# Fitting a nanobody to a Paenibacillus helix-turn-helix protein

The target is a helix-turn-helix conjugative transposon-like domain-containing protein from Paenibacillus.

Target sequence, possibly a single domain: MEAQKLAVSLSEDQFVNLLHMVQQHGDQAAMLELLHYYEEDMKHLSKYLRMPYEDAMQTLRTELLELVTTGLAE

Starting nanobody, numbered sequentially along the chain: EVQLVESGGGVVQPGGSLRLSCAASGFTFSKALMYWYRQAAGIERELIASILIRGTTLYVDSVKGRFTISRDNSENTMYLQMNSLRAEDTGLYYCTAATNLGGERFFGLNGAYWGQGTLVTVSS

Every structure and binding outcome here is predicted, and none has been measured.

## The CDR1 and CDR2 loops

What is your call on R54S with L58I, both in the binder's CDR2: keep, cut, or indifferent? Cut; predicted binding worsens. Binder R54 lies against target T62 and E63, with a backbone hydrogen bond to E63, while binder L58 meets target Y48 and L49. Serine gives up arginine's reach, and isoleucine branches closer to the backbone than leucine. The variant cannot be placed reliably, and either substitution could be responsible. The starting design remains the parent sequence, the best so far, on which the next trial builds.

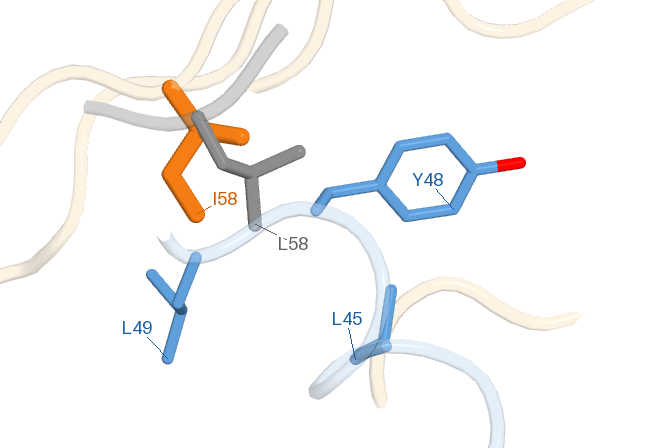
L58I is shown near target L45, Y48 and L49, with the old side chain gray, the new one orange and target residues blue. Here and below, any dashes link polar atoms that lie close in one sampled model; the text follows the consensus of the predictions, so the two can differ.

Does the K31R variant outperform the parent sequence? No; it is predicted to underperform and is dropped. In CDR1, K31 forms a salt bridge with target E66 and rests against target T70. Arginine keeps the positive charge, so charge alone seems insufficient here. With no dependable model of the complex, the contacts leave the loss unexplained.

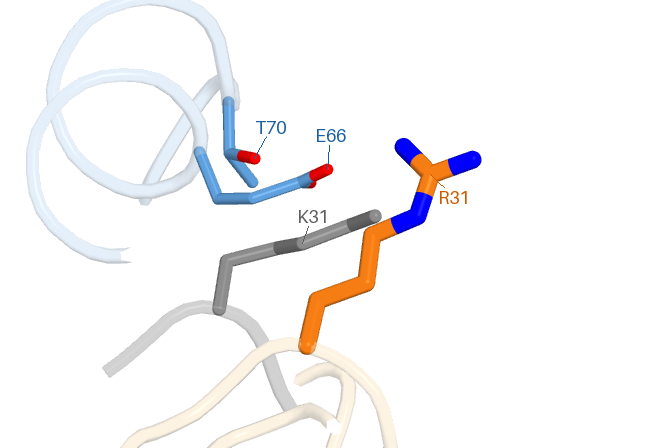
K31R is shown beside target E66 and T70.

Consider K31S with E104S. Does the pair raise, lower, or preserve binding? It lowers predicted binding, and the parent sequence stands. Serine cannot reproduce the salt bridge from binder K31 to target E66, while E104, in CDR3, only grazes target Y38. Losing the bridge is a plausible cost, but the pose is uncertain and the substitutions are not separated.

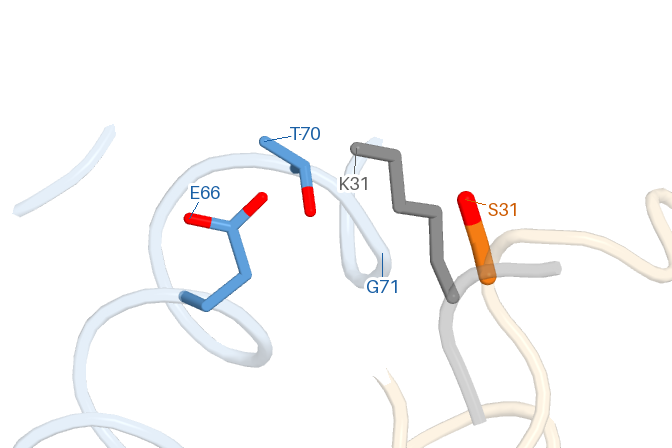
K31S is shown with target E66, T70 and G71.

## Hydrophobic contacts along the target helices

Would you keep Y59P, F107S and L109I, cut them, or call them indifferent? Cut them; computed binding worsens. In CDR3, F107 sits against target Y38, D41 and M42, and binder L109 meets target H44. Binder Y59 only brushes target Y48. No reliable pose emerges. Serine removes a broad aromatic surface, and proline may distort the strand leaving CDR2, so there is more than one possible cause.

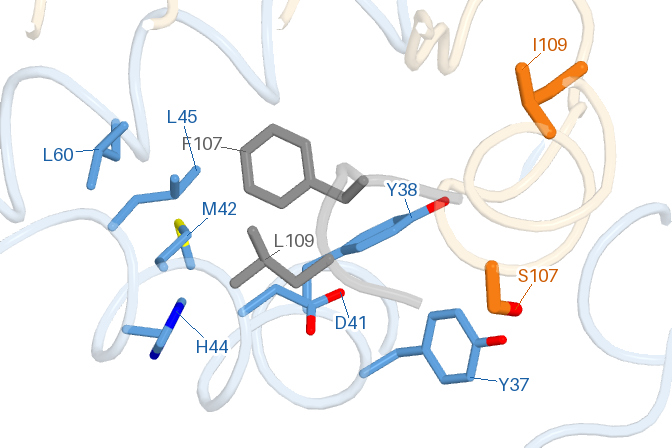
F107S and L109I are shown near target Y38, D41, M42 and H44, with the variant laid onto the earlier design's pose.

Is it fair to say that L33M with L58N beats the parent sequence? No; it is expected to bind less well and is set aside. L33, in CDR1, touches target L67, and binder L58 lies against target Y48 and L49. Methionine is more flexible than leucine, and asparagine brings a polar amide to a greasy patch. Either might loosen the fit, though the new contacts cannot be established.

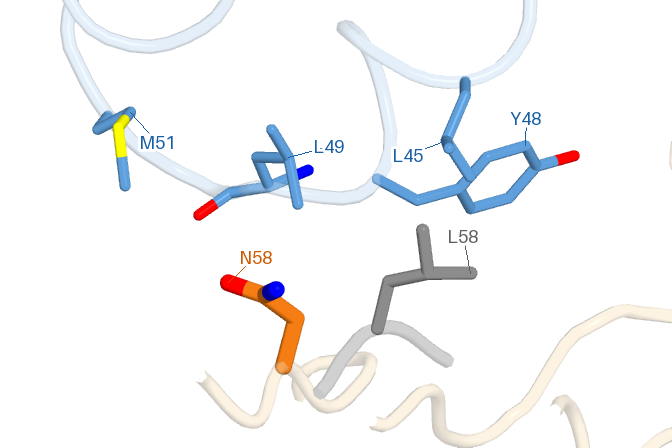
L58N is shown among target L45, Y48, L49 and M51.

Take L33F with G103P. Does binding rise, fall, or hold? It rises greatly in the prediction, and both substitutions enter the parent sequence. Binder F33 keeps the contact with target L67 and extends to E63. In CDR3, G103 only skims target F15, Y37 and Y38, whereas proline settles against F15 and makes a backbone hydrogen bond to Y37. The larger ring at 33 may fill space while proline steadies the loop, but their shares are unknown.

Elsewhere, binder R54 gains contact with target E66, and binder T56 with target T59 and E63. Binder L47 leaves target Y48, and binder N100 loses its hydrogen bond to the backbone of target L67.

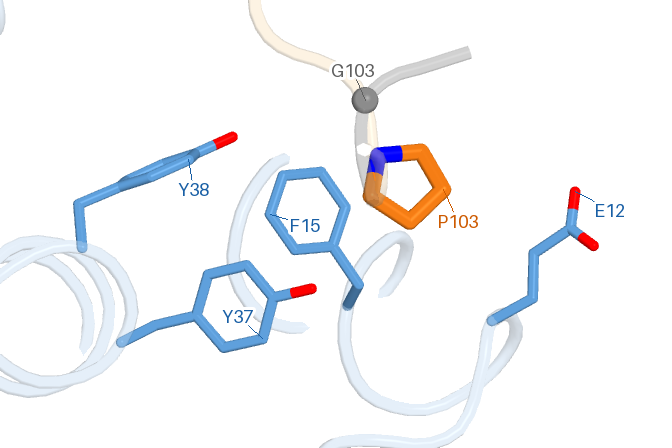
G103P is shown with target E12, F15, Y37 and Y38.

How would you call K31V with I53N: keep, cut, or indifferent? Cut; modelled binding is far worse. Binder K31 touches target T70, while I53, in CDR2, lies against target E66 and L67 and makes a backbone hydrogen bond to E63. The variant has no trustworthy pose. Removing a positive charge near a glutamate could hurt, as could putting an amide beside a leucine.

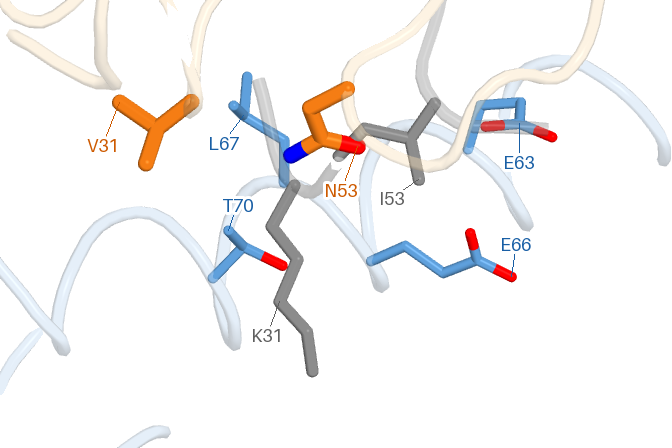
I53N and K31V are shown along target E63, E66, L67 and T70.

Does K31R with L101V outperform the parent sequence? Yes; predicted binding improves, and both are carried forward. Binder R31 touches target T70 as lysine does. In CDR3, the smaller V101 retains target L19, Y38, L67 and V68 but gives up L64, so the contacts offer no clear explanation. Since K31R alone is unfavorable in the starting design, the gain may come from valine or from arginine's changed surroundings.

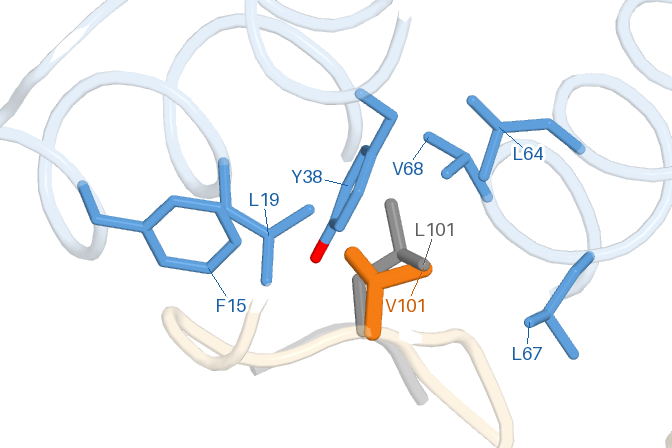
L101V is shown among target F15, L19, Y38, L64, L67 and V68.

## Around target E63 and Y38

Consider L52Y, R54S and G102S together. Do they raise, lower, or preserve binding? They lower predicted binding sharply, and the variant is discarded. In the parent sequence, binder L52 touches target E63, and binder G102 makes a backbone hydrogen bond to target Y38. Binder R54 spans target T62, E63 and E66, forming a salt bridge with E66. Serine offers neither that length nor that charge, a possible explanation, although the variant's placement is unresolved.

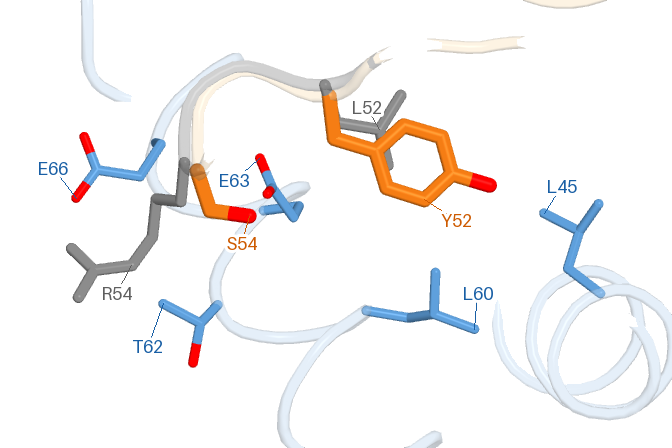
R54S and L52Y are shown near target L60, T62, E63 and E66, with the variant laid onto the earlier design's pose.

What is your call on L52Y, L58I and G102S: keep, cut, or indifferent? Keep all three; computed binding improves. Binder Y52 reaches target L60 as well as E63, plausibly because its ring extends farther. Binder I58 meets target L45 and Y48, where leucine meets Y48 and L49, and binder S102 preserves the backbone hydrogen bond to target Y38. Binder G55 gains a backbone hydrogen bond to target E63, while binder V101 leaves target L67.

Each of these substitutions also appears in an unfavorable variant containing R54S. That points to arginine 54 as valuable, though R54S is never tested alone.

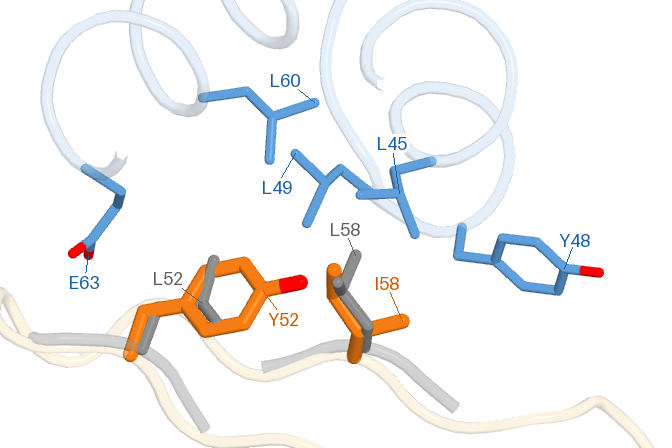
L58I and L52Y are shown with target L45, Y48, L49, L60 and E63.

Can we say that F33T, Y52T and P103A improve on the parent sequence? No; they are predicted to do far worse, and none is kept. Binder F33 covers target E63 and L67, binder Y52 meets target L60 and E63, and binder P103 engages target F15 and Y37. Three rings give way to small side chains, and no convincing complex results. Lost surface and a looser CDR3 are reasonable guesses.

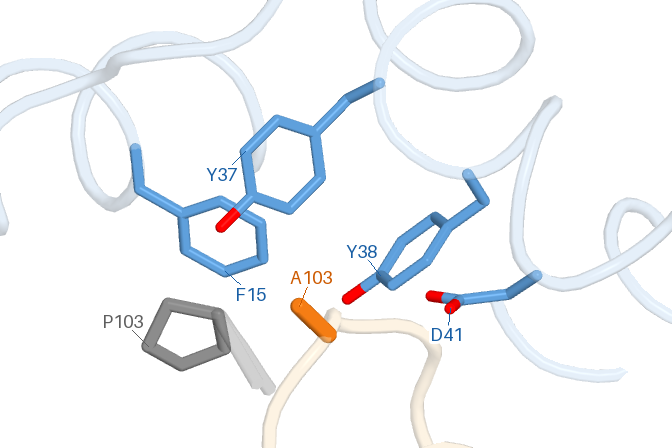
P103A is shown near target F15, Y37, Y38 and D41, with the variant laid onto the earlier design's pose.

## CDR3 and its neighboring loops

Now take F106P alone. Does it raise, lower, or preserve binding? It raises modelled binding and joins the parent sequence. Binder F106 makes a backbone hydrogen bond to target D41, which proline hardly touches. Instead, neighboring F107 gains a backbone hydrogen bond to target D41 and presses against it and Y38. Proline may shape the loop to present its neighbor better. The gain comes despite lost backbone hydrogen bonds from binder G55 to target E63 and binder P103 to target Y37.

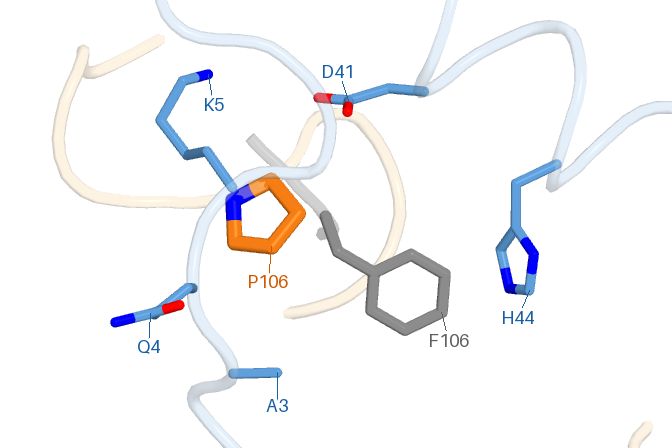
F106P is shown near target A3, Q4, K5, D41 and H44.

Keep, cut, or indifferent for I53N with T99F? Cut; predicted binding falls steeply. Binder N53 retains the backbone hydrogen bond to target E63 and the contact with E66, but loses L67. Binder position 99 only skims the target with either side chain. Binder P103 and P106 gain contacts, but binder R31 loses its salt bridge to target E66, and binder T56 and N100 let go of target L49 and Q23, respectively. Both variants containing I53N fare badly, suggesting a preference for a hydrophobic residue there, though neither isolates it.

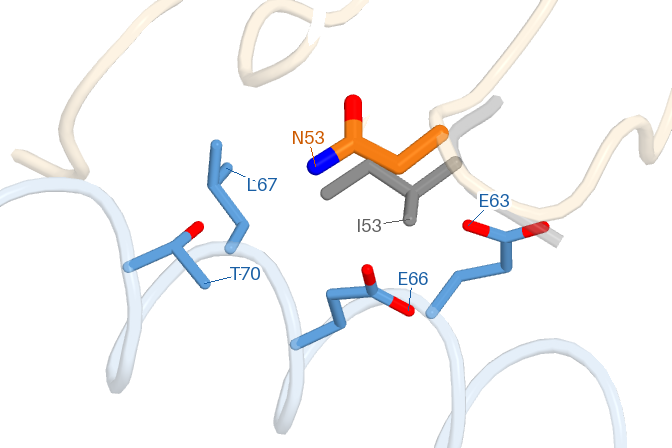
I53N is shown beside target E63, E66, L67 and T70.

Does the combination of F33Y, S102Y and F107V outperform the parent sequence? No; it is computed to bind far less well and is dropped. Binder Y33 keeps its packing and adds hydrogen bonds to the backbone of target E63 and L64. Binder Y102 trades the backbone hydrogen bond to target Y38 for contact with F15, while binder V101 loses target F15 and L19. Binder F107 lies among target Y38, D41, M42, L45 and L64, whereas valine holds no lasting contact. Vacating that largely hydrophobic patch may outweigh the new hydrogen bonds, although the tyrosines could also contribute to the loss.

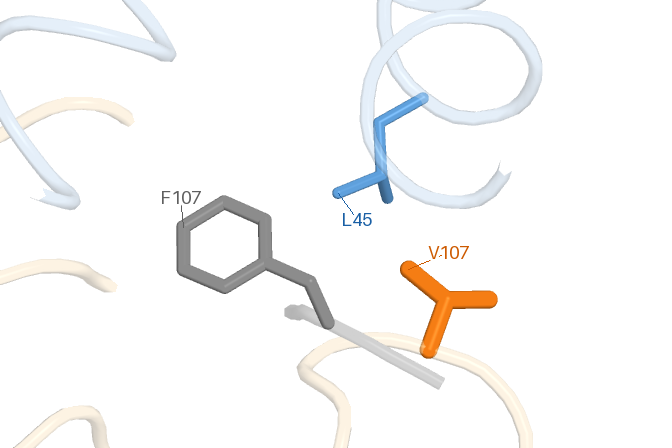
F107V is shown near target L45, with the old binder laid onto the new pose.

## CDR2 against the target glutamates

Consider Y52V by itself. Does binding rise, fall, or hold? It falls a long way in the prediction, so tyrosine stays. Valine still touches target E63, but binder T56 loses its packing and backbone hydrogen bond to that residue, and binder F107 no longer presses against target D41. Tyrosine's bulk seems to support contacts beyond its own.

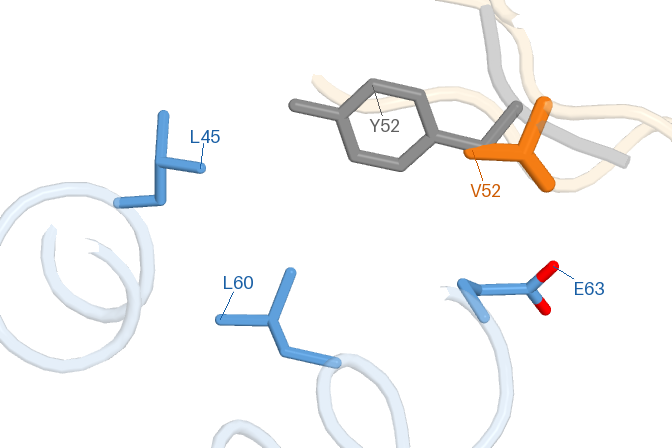
Y52V is shown with target L45, L60 and E63.

Would you keep F27V, R54K and N100I, cut them, or be indifferent? Cut them; expected binding is far weaker. Binder position 27 has no stable target contact either way, though it may support CDR1's shape. Binder K54 keeps target E63 and E66 as neighbors but loses T62 and the E66 salt bridge. Binder I100 exchanges a hydrogen bond to target Q23 for contact with G71. Those polar losses may outweigh the contacts gained by binder Y52, G55 and V101.

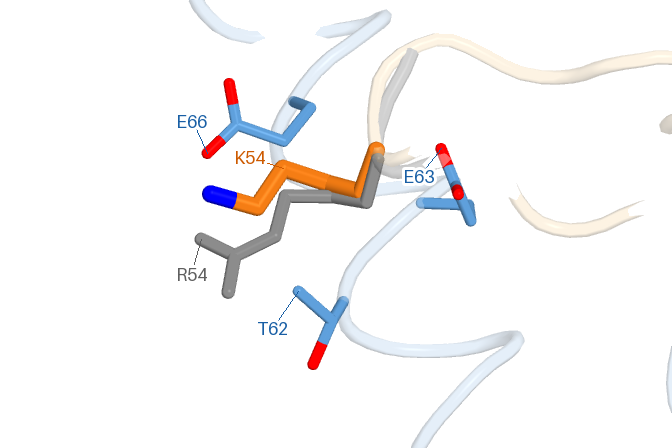
R54K is shown beside target T62, E63 and E66.

## The whole interface

The best design carries K31R, L33F, L52Y, L58I, L101V, G102S, G103P and F106P. It is predicted to bind far better than the start, with a confidently modelled interface.

Its sequence is: EVQLVESGGGVVQPGGSLRLSCAASGFTFSRAFMYWYRQAAGIERELIASIYIRGTTIYVDSVKGRFTISRDNSENTMYLQMNSLRAEDTGLYYCTAATNVSPERPFGLNGAYWGQGTLVTVSS

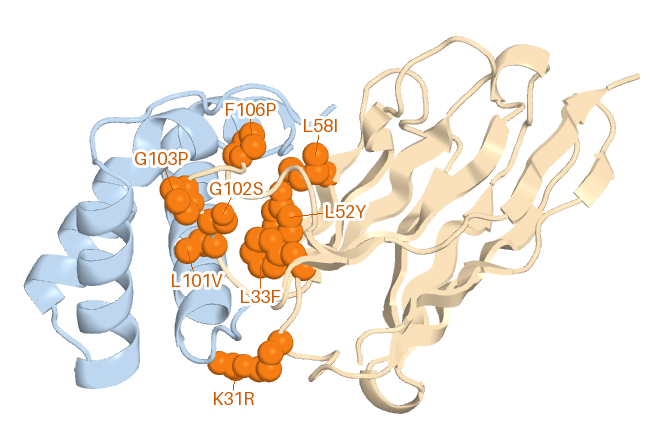
The final complex is shown with the target pale blue, the binder pale orange and side chains that differ from the start as orange spheres.

What, then, does this target want? Along its helix bearing E63, E66 and L67, the predictions favor aromatic binder residues at 33 and 52, hydrophobic I53, and arginines at 31 and 54 that pair with target E66. R31 is favored only in combination. Binder I53, R54 and T56 make backbone hydrogen bonds to target E63, while a hydrophobic residue at binder 58 covers target Y48 and L49.

In CDR3, the predictions favor compact, hydrophobic V101 against target F15, L19, Y38 and V68, and the large ring of binder F107 among target Y38, M42, L45 and L64. They also favor a polar binder N100 facing target Q23, a small residue at binder 102, and prolines at 103 and 106.

The predictions argue against shrinking the binder's aromatics at 33, 52 and 107, placing asparagine at 53 or 58, or replacing R54, even with lysine. The preferences for P106 over phenylalanine and Y52 over valine rest on single substitutions, while the rest are inferred from combined changes and modelled contacts.